Editing a nanobody against a CMP/dCMP-type deaminase domain protein

The starting design was a 124-residue nanobody, modelled against a mostly helical face of a CMP/dCMP-type deaminase domain-containing protein from Gammaproteobacteria. Every structure and every change in binding described here came from a prediction model, and none was measured.

Target sequence: MMHTTIPLPDWLETLNRQSAPFASTRDAMAFVLAAASHNSGDGGGPFAAAVLDANLNLVAVGVNRVVAAQGSILHAEMVALLLAQQRLGSHDLASHGHFTLVTSCAPCAMCLGAIPFSGVQRVVCGARGEDAEAIGFDEGDKPDSWAQKLIDRGIAVELDVARDSAVAVLAEYRERGGVVY

Starting nanobody: QVQLQESGGGLVQAGDSLRLSCAASGRLLLVKYLGWFRQAPGKEREFVAGISVDDGSTHYADFVKGRFTISRDNVKNTVYLQMNSLKPEDTAVYYCAASYLLLLPRSEAAYLYWGQGTQVTVSS

Here is the predicted structure of the unmutated complex.
């Protein structure tokens, strides 16, 4: 039997044990932005994402570990979706209810492609893709209408939630000389 | 789910001292800075002082000029702002705030949680 492990930091496991529901998606975004900032100080990129259930309970939180774990697919959204699906035992979160992905930055082309397969019904974003590109990250080739394309598939999209605070996380990463990719 | 509750505001005379308190509770694990901002009528909210949760280092706005001291009681999760030699221009609502950023706690955007504020009025 072959096992593949993704080395995730111990503090992320602690965050994933949080049991109290968020008061709102904005409260959840504040938590996601805090995780993104902490991750940027621990060898990771300045990105985080969380999967929430219908009652705003945390199902899983992920952070960017592309460089730290040497895996190009290890964007925050990908880690969060993987952990949530493993916790629920389903590749399709929709089979277990209504789920929201709260992400510190609008999805890159890779994460955008993953979202419709994940079973989430709502995506909530902090920073925009252009905010990440402004500090040197490659968001890939995605259509200008990416949000509408998700909406057309029945996935709600909310943009600019705490965007100034989300941009501050990115700006700090740039100021500290963080690796971009 | 970080809750911040300020207390200690009031009306004082120019030259007086006042001590503000801020009790912090909730999800504090990732909080890196606790700080004070103030907002005078018709003005933008401005940074006053901040303290690092990790090493206790302090940061002050230039207008403070040694008149204010920020300190923290780690056991009670309470931050204090000791304000000495108060001037009428210090009149404002003072807000406690929490930041998760690592380096630069001066921008309002760096602070994700805020208290409701406490009024400080300094009469001439």
């Amino acid at each position: 039997m072959m096992h593949t492990t993704i080395p995730l930091p111990d503090w992320l496991e602690t965050l994933n044990r949080q049991s109290a529901p968020f008061a709102s998606t904005r409260d959840a975004m504040a938590f996601v932005l805090a995780a993104a900032s902490h991750n940027s100080g621990d060898g990771g990129g300045p990105f985080a994402a969380a999967v929430l259930d219908a009652n705003l309970n945390l199902v899983a939180v992920g952070v960017n570990r592309v460089v730290a774990a040497q895996g190009s697919i290890l964007h925050a959204e990908m880690v969060a979706l993987l952990l949530a699906q493993q916790r629920l035992g389903s590749h399709d979160l929709a089979s277990h209810g209504h789920f929201t992905l709260v992400t510190s930055c609008a999805p890159c082309a890779m994460c955008l492609g993953a979202i419709p397969f994940s079973g989430v019904q709502r995506v909530v974003c902090g920073a925009r893709g252009e905010d990440a590109e402004a500090i040197g990250f490659d968001e890939g080739d995605k259509p200008d209408s990416w949000a509408q394309k998700l909406i057309d598939r029945g996935i709600a999209v909310e943009l600019d939630v705490a965007r100034d605070s989300a941009v501050a996380v990115l700006a700090e990463y740039r100021e500290r000389g963080g690796v971009v990719y | 789910q970080v809750q911040l509750q300020e207390s200690g505001g009031g009306l004082v005379q120019a030259g007086d001292s006042l001590r503000l308190s801020c009790a912090a509770s909730g999800r504090l694990l990732l909080v890196k800075y606790l700080g004070w901002f103030r907002q005078a009528p018709g003005k933008e909210r401005e940074f006053v002082a901040g303290i690092s949760v990790d090493d206790g280092s302090t940061h002050y706005a230039d207008f403070v000029k040694g008149r204010f001291t920020i300190s923290r009681d780690n056991v009670k999760n309470t931050v204090y702002l000791q304000m000495n030699s108060l001037k009428p221009e210090d009149t404002a609502v003072y807000y406690c705030a929490a930041s998760y950023l690592l380096l630069l706690p001066r921008s309002e955007a760096a602070y994700l949680y805020w208290g409701q504020g406490t009024q400080v009025t300094v009469s001439s």

Residues are numbered sequentially along each chain, without an antibody numbering scheme. The nanobody's CDR3 loop spanned two helical stretches of the target. On one side, its Tyr100, Leu112 and Tyr113 rested on a patch formed by target Ala30, Leu33 and Ala34. On the other, its Leu101, Leu102, Leu103 and Ala109 lay along the stretch from target Asp164 to Arg176. In CDR1, Leu30 sat among target Leu15, Ala34, Ala35 and His38, while Arg27 reached target Gln18 and Phe22. Each new design was made from the best one so far, called the template.

1. Arg27Leu, in CDR1, scored below the starting design. The arginine had lain against target Gln18 and Phe22 and hydrogen-bonded to the backbone of Ala20. Leucine kept Gln18 and turned toward the hydrophobic Leu15 and Phe31, while the nanobody's Tyr113 lost its contact with target Ala30. In this setting, the new nonpolar packing apparently did not repay what was given up.

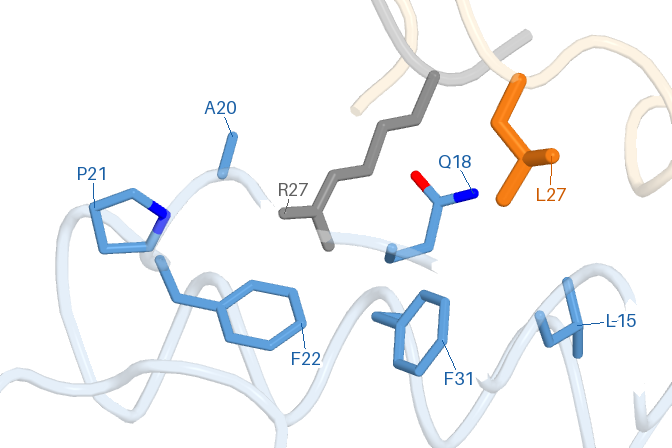
Arg27Leu, with the old side chain in gray, the new one in orange and target residues, including Leu15, Gln18, Phe22 and Phe31, in blue. Dashes in these pictures mark polar contacts in a single prediction; the text goes by what most predictions agree on, which may be fewer bonds.

2. Leu101Phe, in CDR3, ranked far worse than the template. Leucine had fitted against target Ala168, Val169 and Glu172, but with phenylalanine the nanobody could no longer be placed reliably. A rigid aromatic ring may be too bulky for this spot on the helix, though there was no trustworthy structure in which to check.

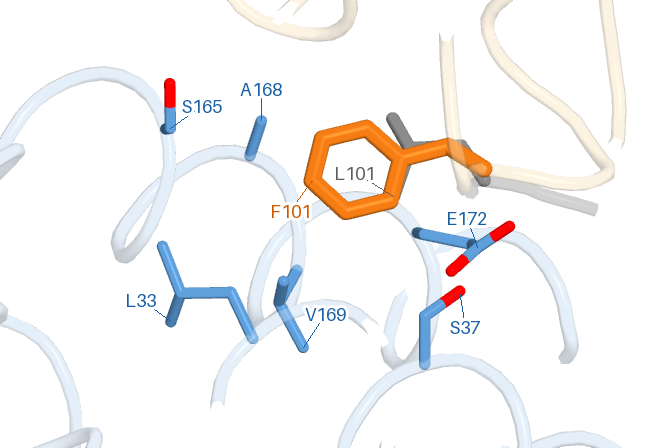
Leu101Phe beside target Leu33, Ser37, Ala168, Val169 and Glu172.

3. Leu101Met made the modelled interaction weaker. Methionine touched the same target residues as leucine, Ala168, Val169 and Glu172, so the contacts did not explain the drop. One possibility is that its flexible chain costs more to hold in place than a compact, branched leucine.

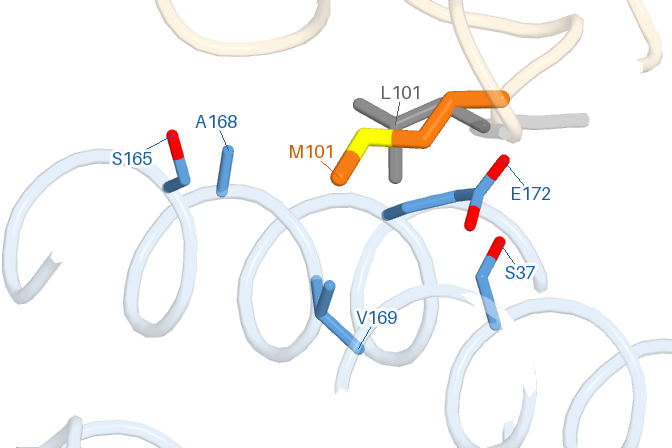
Leu101Met with target Ala168, Val169 and Glu172.

4. Tyr100Ser, Leu101Met and Pro105Arg, all in CDR3, together came out behind the template. Serine preserved tyrosine's contact with target Ala34 and its backbone hydrogen bond to Ser37, and methionine kept leucine's partners. Neither proline nor arginine at 105 held a steady contact. The nanobody shifted, however: its Leu102 stopped packing against target Glu172, its Leu103 left Arg176, and its Leu112 traded Ala30 for Ala34. Removing a proline can loosen a loop, but the shift could not be assigned to one edit.

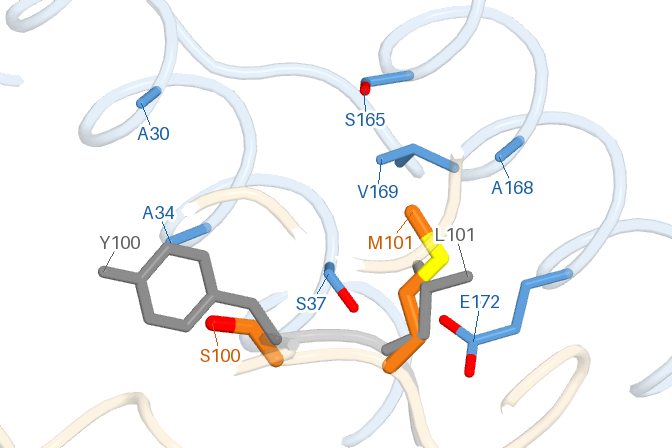
Tyr100Ser and Leu101Met near target Ala34, Ser37, Val169 and Glu172.

5. Leu101Phe, Leu102Arg and Leu103Ser scored far below the template. The three leucines had formed a nonpolar run along the target helix, with the last two lying against Glu172 and Arg176, whose side chains offer hydrocarbon surface as well as charge. The variant had no dependable binding arrangement. Leu101Phe had done similar damage alone, so this design said little about the two polar replacements.

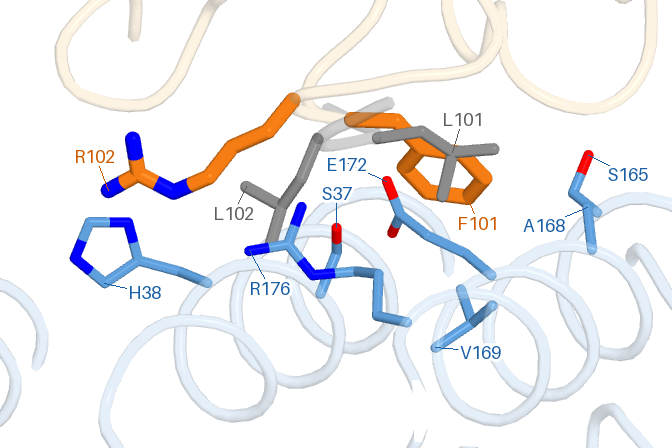
Leu101Phe and Leu102Arg with target Ser37, Val169, Glu172 and Arg176.

6. Leu103Val ranked about level with the template, which stayed in place. Valine gave up leucine's packing against target Glu172 and Arg176 but kept the hydrogen bond from its own backbone to Glu172. That bond does not depend on a long side chain, which may be why a shorter hydrophobic residue was tolerated.

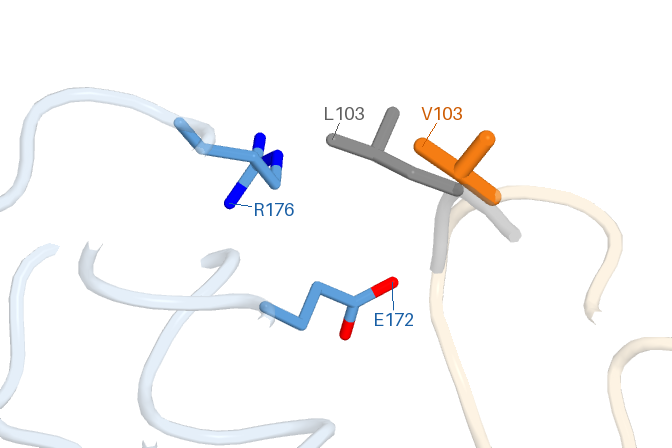
Leu103Val next to target Glu172 and Arg176.

7. With Leu102Tyr, Leu103Trp and Ala109His, the modelled interaction got much weaker. The two leucines had covered target Glu172 and Arg176, and the alanine had sat against Asp164 with its backbone bonded to Ser165. The prediction did not settle on a credible complex. Three larger ring-bearing side chains may have crowded CDR3 off the helix, but their separate effects were unknown.

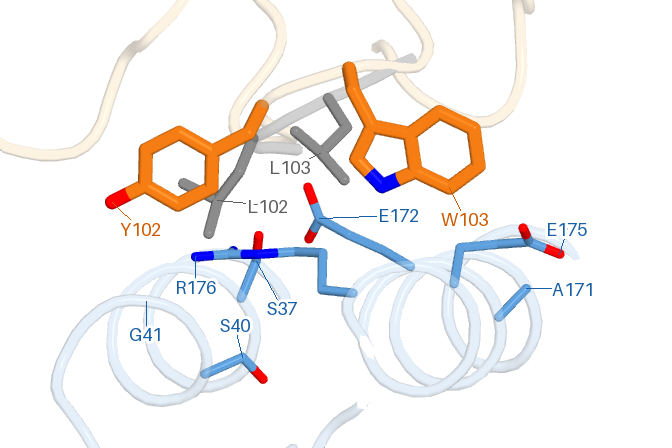
Leu102Tyr and Leu103Trp among target Ser40, Gly41, Glu172, Glu175 and Arg176.

8. Tyr100Phe, Leu101Val and Tyr113Arg came out far behind in the prediction, and the nanobody's position became uncertain. These edits removed a hydroxyl from the residue over target Ala34, shortened the side chain facing Ala168 and Val169, and replaced a tyrosine that had hydrogen-bonded to Asp27 and touched Ala30. Disturbing both sides of the CDR3 footprint at once was a plausible cause. The starting design remained the template.

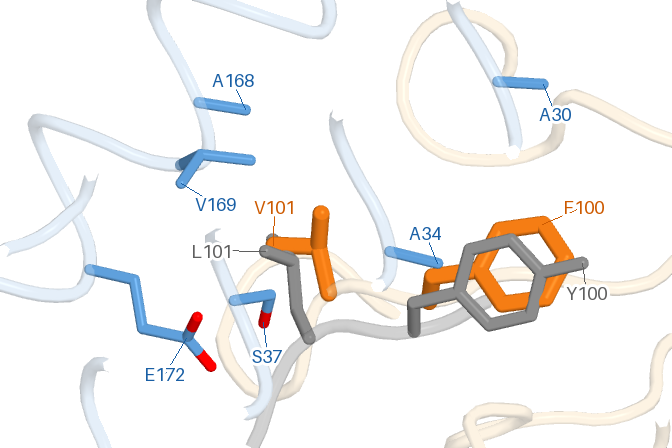
Tyr100Phe and Leu101Val near target Ala34, Ser37, Ala168 and Val169.

9. Tyr100Ser, Leu101Met and Ala109Glu scored above the template. Serine still touched target Ala34, although the backbone bond to Ser37 was gone. Methionine stayed on Ala168, Val169 and Glu172, and glutamate kept alanine's contact with Asp164 and backbone bond to Ser165. The gains lay elsewhere, as the nanobody's Leu29 reached target Thr14 and its Leu112 added Ala34, suggesting a snugger overall fit. Design 4 had shared the first two edits, so having Ala109Glu instead of Pro105Arg mattered, but glutamate was never tested alone. All three edits were carried into the new template.

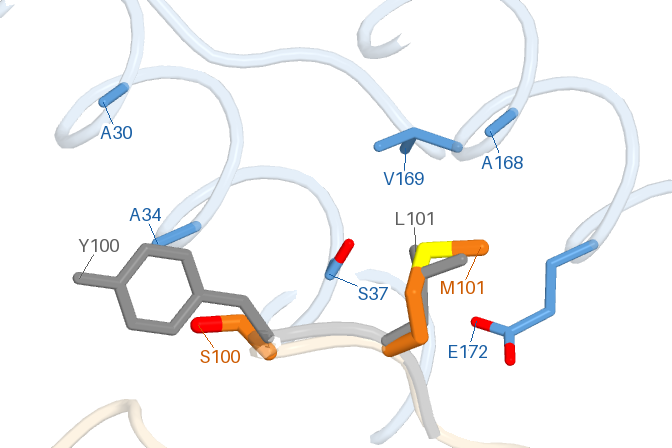
Tyr100Ser and Leu101Met with target Ala30, Ala34, Ser37, Val169 and Glu172.

10. Leu30Asp, Leu103Lys and Glu109Pro ranked far worse than the new template and yielded no reliable complex. Leu30 had occupied the largely nonpolar patch of target Leu15, Ala34, Ala35 and His38, where burying an aspartate would probably be costly. Lysine put a charge where leucine had lain on target Glu172, Glu175 and Arg176. Proline, which restricts the backbone and lacks an amide hydrogen, may have upset the bond to target Ser165. Any of these could have contributed.

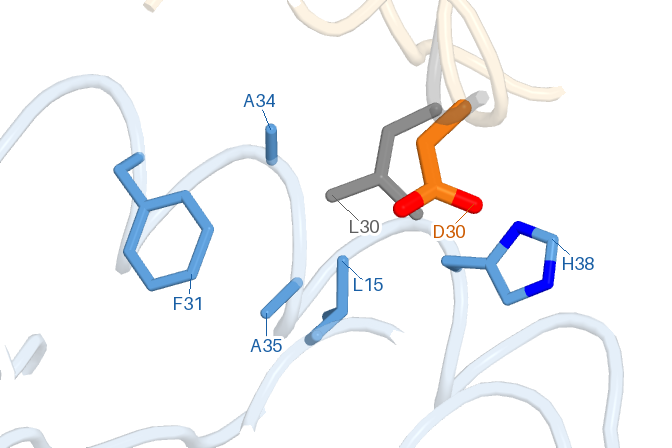
Leu30Asp, laid onto the template's pose, with target Leu15, Phe31, Ala34, Ala35 and His38.

11. Arg27Lys, Leu30Arg and Leu112Met made the modelled interaction far weaker. In the template, Arg27 had hydrogen-bonded to target Gln18, Leu30 had filled the patch around Leu15, and Leu112 had covered Ala30, Leu33 and Ala34. The variant's placement was too uncertain to read new contacts from. Lysine and methionine were fairly conservative replacements, so the charge at position 30 was the natural suspect, though an unproven one.

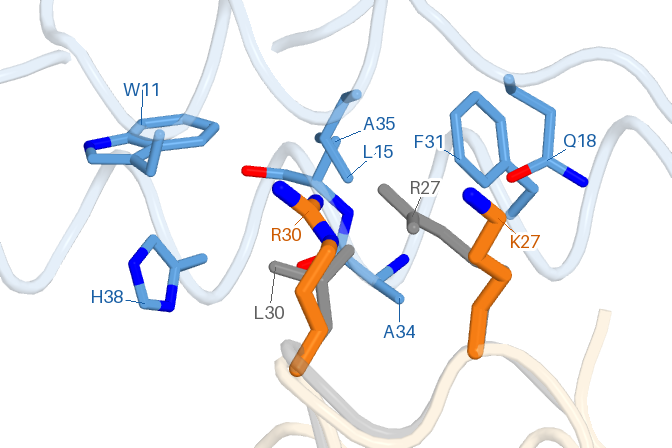
Arg27Lys and Leu30Arg, laid onto the template's pose, near target Leu15, Gln18, Phe31 and His38.

12. Arg27Ser, Met101Val and Leu112Asp scored far below the template, again without a convincing docked structure. Serine was probably too short to keep arginine's bond to target Gln18, and valine offered less reach than methionine toward Ala168 and Val169. Aspartate brought a negative charge to the nonpolar surface of target Ala30, Leu33 and Ala34. Each was a plausible liability, and this design could not separate them.

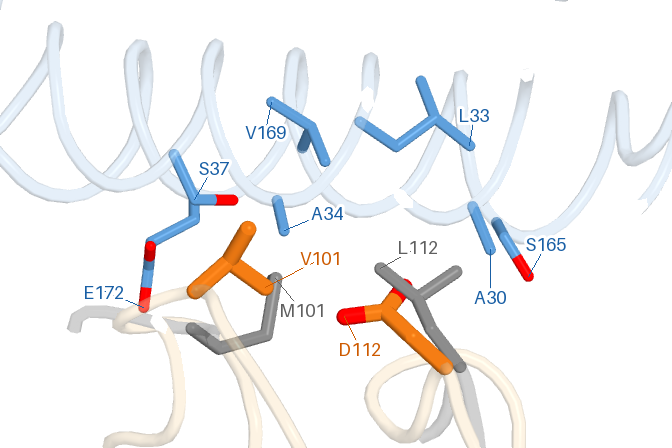
Met101Val and Leu112Asp, laid onto the template's pose, beside target Ala30, Leu33, Ala34 and Val169.

13. Pro105Arg, on its own, came out behind the template. Proline had made no lasting contact, whereas arginine leaned on target Glu172 and formed a salt bridge with Glu175. The nanobody's Ser100 also gained a backbone bond to target Ser37. Yet its Leu102 lost packing against Glu172 and its Leu112 lost Ala30, two losses also seen in design 4. Proline may have held CDR3 in a shape worth more than the added salt bridge.

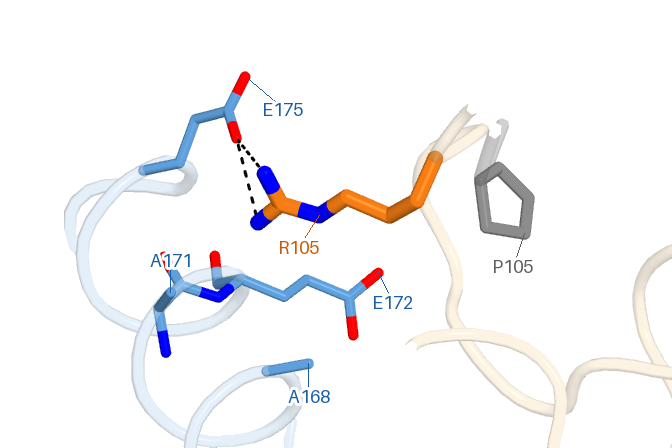
Pro105Arg with target Ala168, Ala171, Glu172 and Glu175.

14. Arg27Leu, made this time on the template from design 9, ranked better. Leucine gave up arginine's hydrogen bond to target Gln18 and settled against Leu15, Gln18 and Phe31. Its CDR1 neighbours joined in: Leu29 gained target Leu15, and Leu30 gained Phe31 while losing Ala35 and His38. The nanobody's Gln1 also bonded to the backbone of target Ala20. Leu27 had found the same partners in design 1 and scored below its template, so the benefit seemed to depend on context, perhaps on the three leucines forming one hydrophobic cluster. The edit was kept.

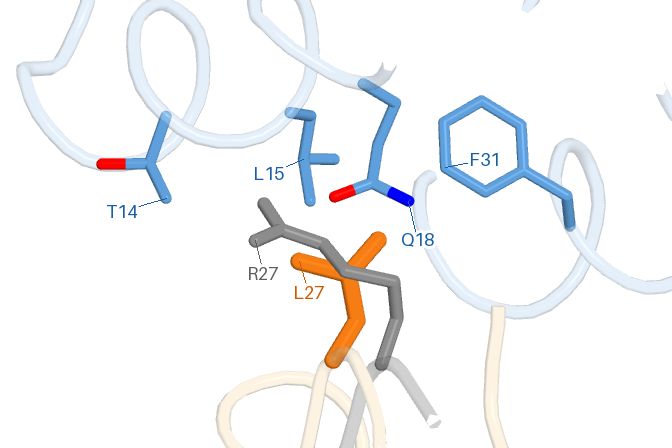
Arg27Leu beside target Thr14, Leu15, Gln18 and Phe31.

15. Ser100Asn scored far below the updated template. Serine had simply rested against target Ala34. Asparagine hydrogen-bonded to that residue's backbone, touched His38 and bonded through its own backbone to Ser37, while the nanobody's Leu112 came off target Ala30. These contacts did not readily explain so large a fall, and neither did size alone, since tyrosine had fitted here earlier. The cost of partly burying a polar amide may have played a part.

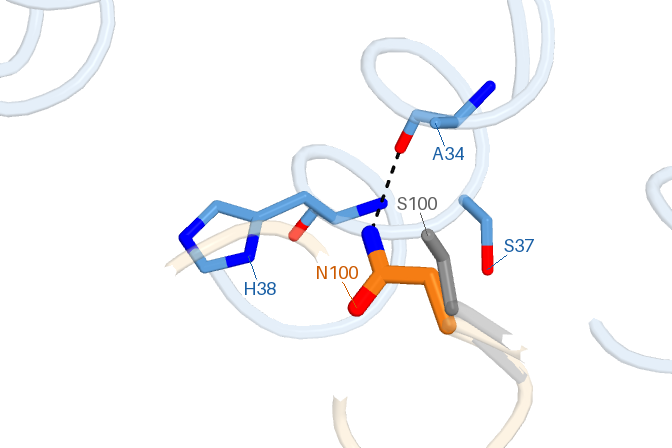
Ser100Asn with target Ala34, Ser37 and His38.

16. Leu104Phe, in CDR3, made the modelled interaction stronger. Neither leucine nor phenylalanine was in steady contact with the target, so direct contacts gave no explanation. The ring may have helped to support the loop next to the nanobody's contact residues 101 to 103. This design became the template.

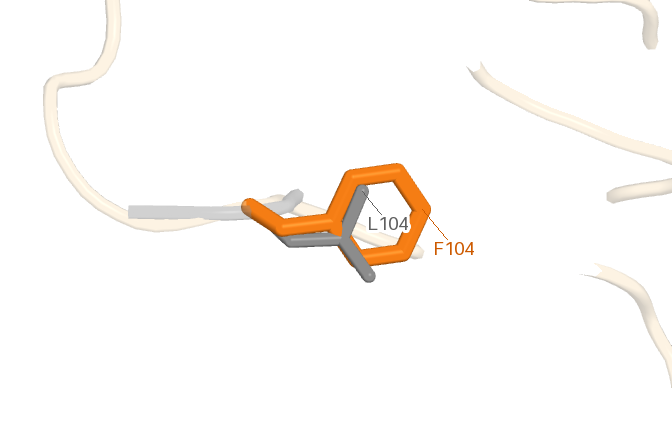
Leu104Phe, with no target residue near enough to be drawn.

17. Leu103Gly ranked worse than the template and was not kept. The backbone hydrogen bond to target Glu172 survived, but the packing against Glu172, Glu175 and Arg176 disappeared, and the nanobody's Leu112 lost target Ala30. Valine had also shed packing here, on an earlier template, with no clear penalty. Glycine's extra backbone freedom may therefore have mattered as well as the missing surface.

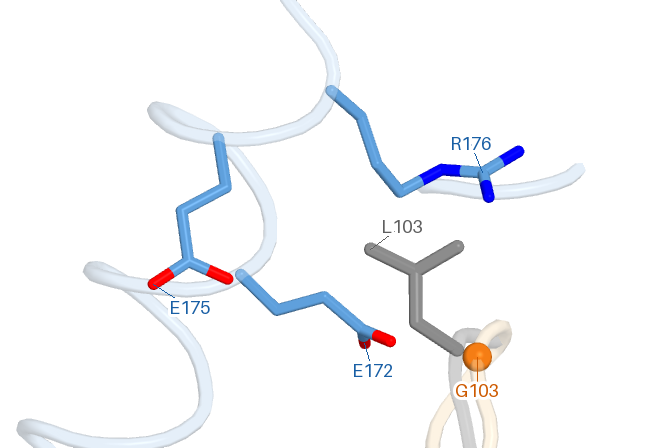
Leu103Gly next to target Glu172, Glu175 and Arg176.

The best design overall was design 16, carrying Arg27Leu, Tyr100Ser, Leu101Met, Leu104Phe and Ala109Glu. It ranked far better than the starting nanobody, and its interface was predicted with confidence.

Final nanobody: QVQLQESGGGLVQAGDSLRLSCAASGLLLLVKYLGWFRQAPGKEREFVAGISVDDGSTHYADFVKGRFTISRDNVKNTVYLQMNSLKPEDTAVYYCAASSMLLFPRSEEAYLYWGQGTQVTVSS

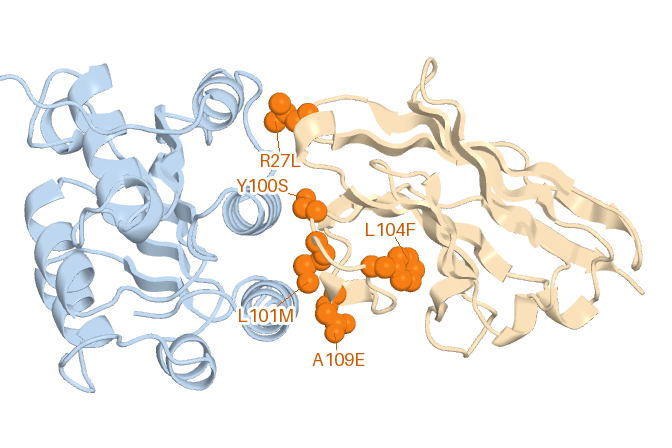
The whole final complex, with the target in pale blue, the nanobody in pale orange and the side chains that differ from the start as orange spheres.

Against this target, the predictions favored hydrophobic side chains laid along the helices. In CDR1, that meant leucines at 27, 29 and 30 gathered around target Leu15 and Phe31, although Leu27 helped only after CDR3 had changed. In CDR3, Leu112 covered target Ala30, Leu33 and Ala34, with a small serine at 100 also on Ala34. Several lower-ranked designs lost the contact between Leu112 and target Ala30, which makes it one to watch.

Along the other helix, the predictions favored leucine or methionine at nanobody position 101, facing target Ala168 and Val169, with methionine coming out ahead only alongside Ser100 and Glu109. Leucine at 102 and leucine or valine at 103 suited the surface around target Glu172. Backbone hydrogen bonds ran from both positions to Glu172, and from 109 to target Ser165. Phe104 and Pro105 were preferred even without steady target contact.

The single edits to avoid, by these predictions, were phenylalanine at 101, asparagine at 100, glycine at 103 and arginine at 105. Charges at 30 or 112 and large aromatics at 102 and 103 also looked unfavorable, but appeared only in combinations. An added hydrogen bond or salt bridge was not enough to improve a design when nonpolar packing slipped elsewhere.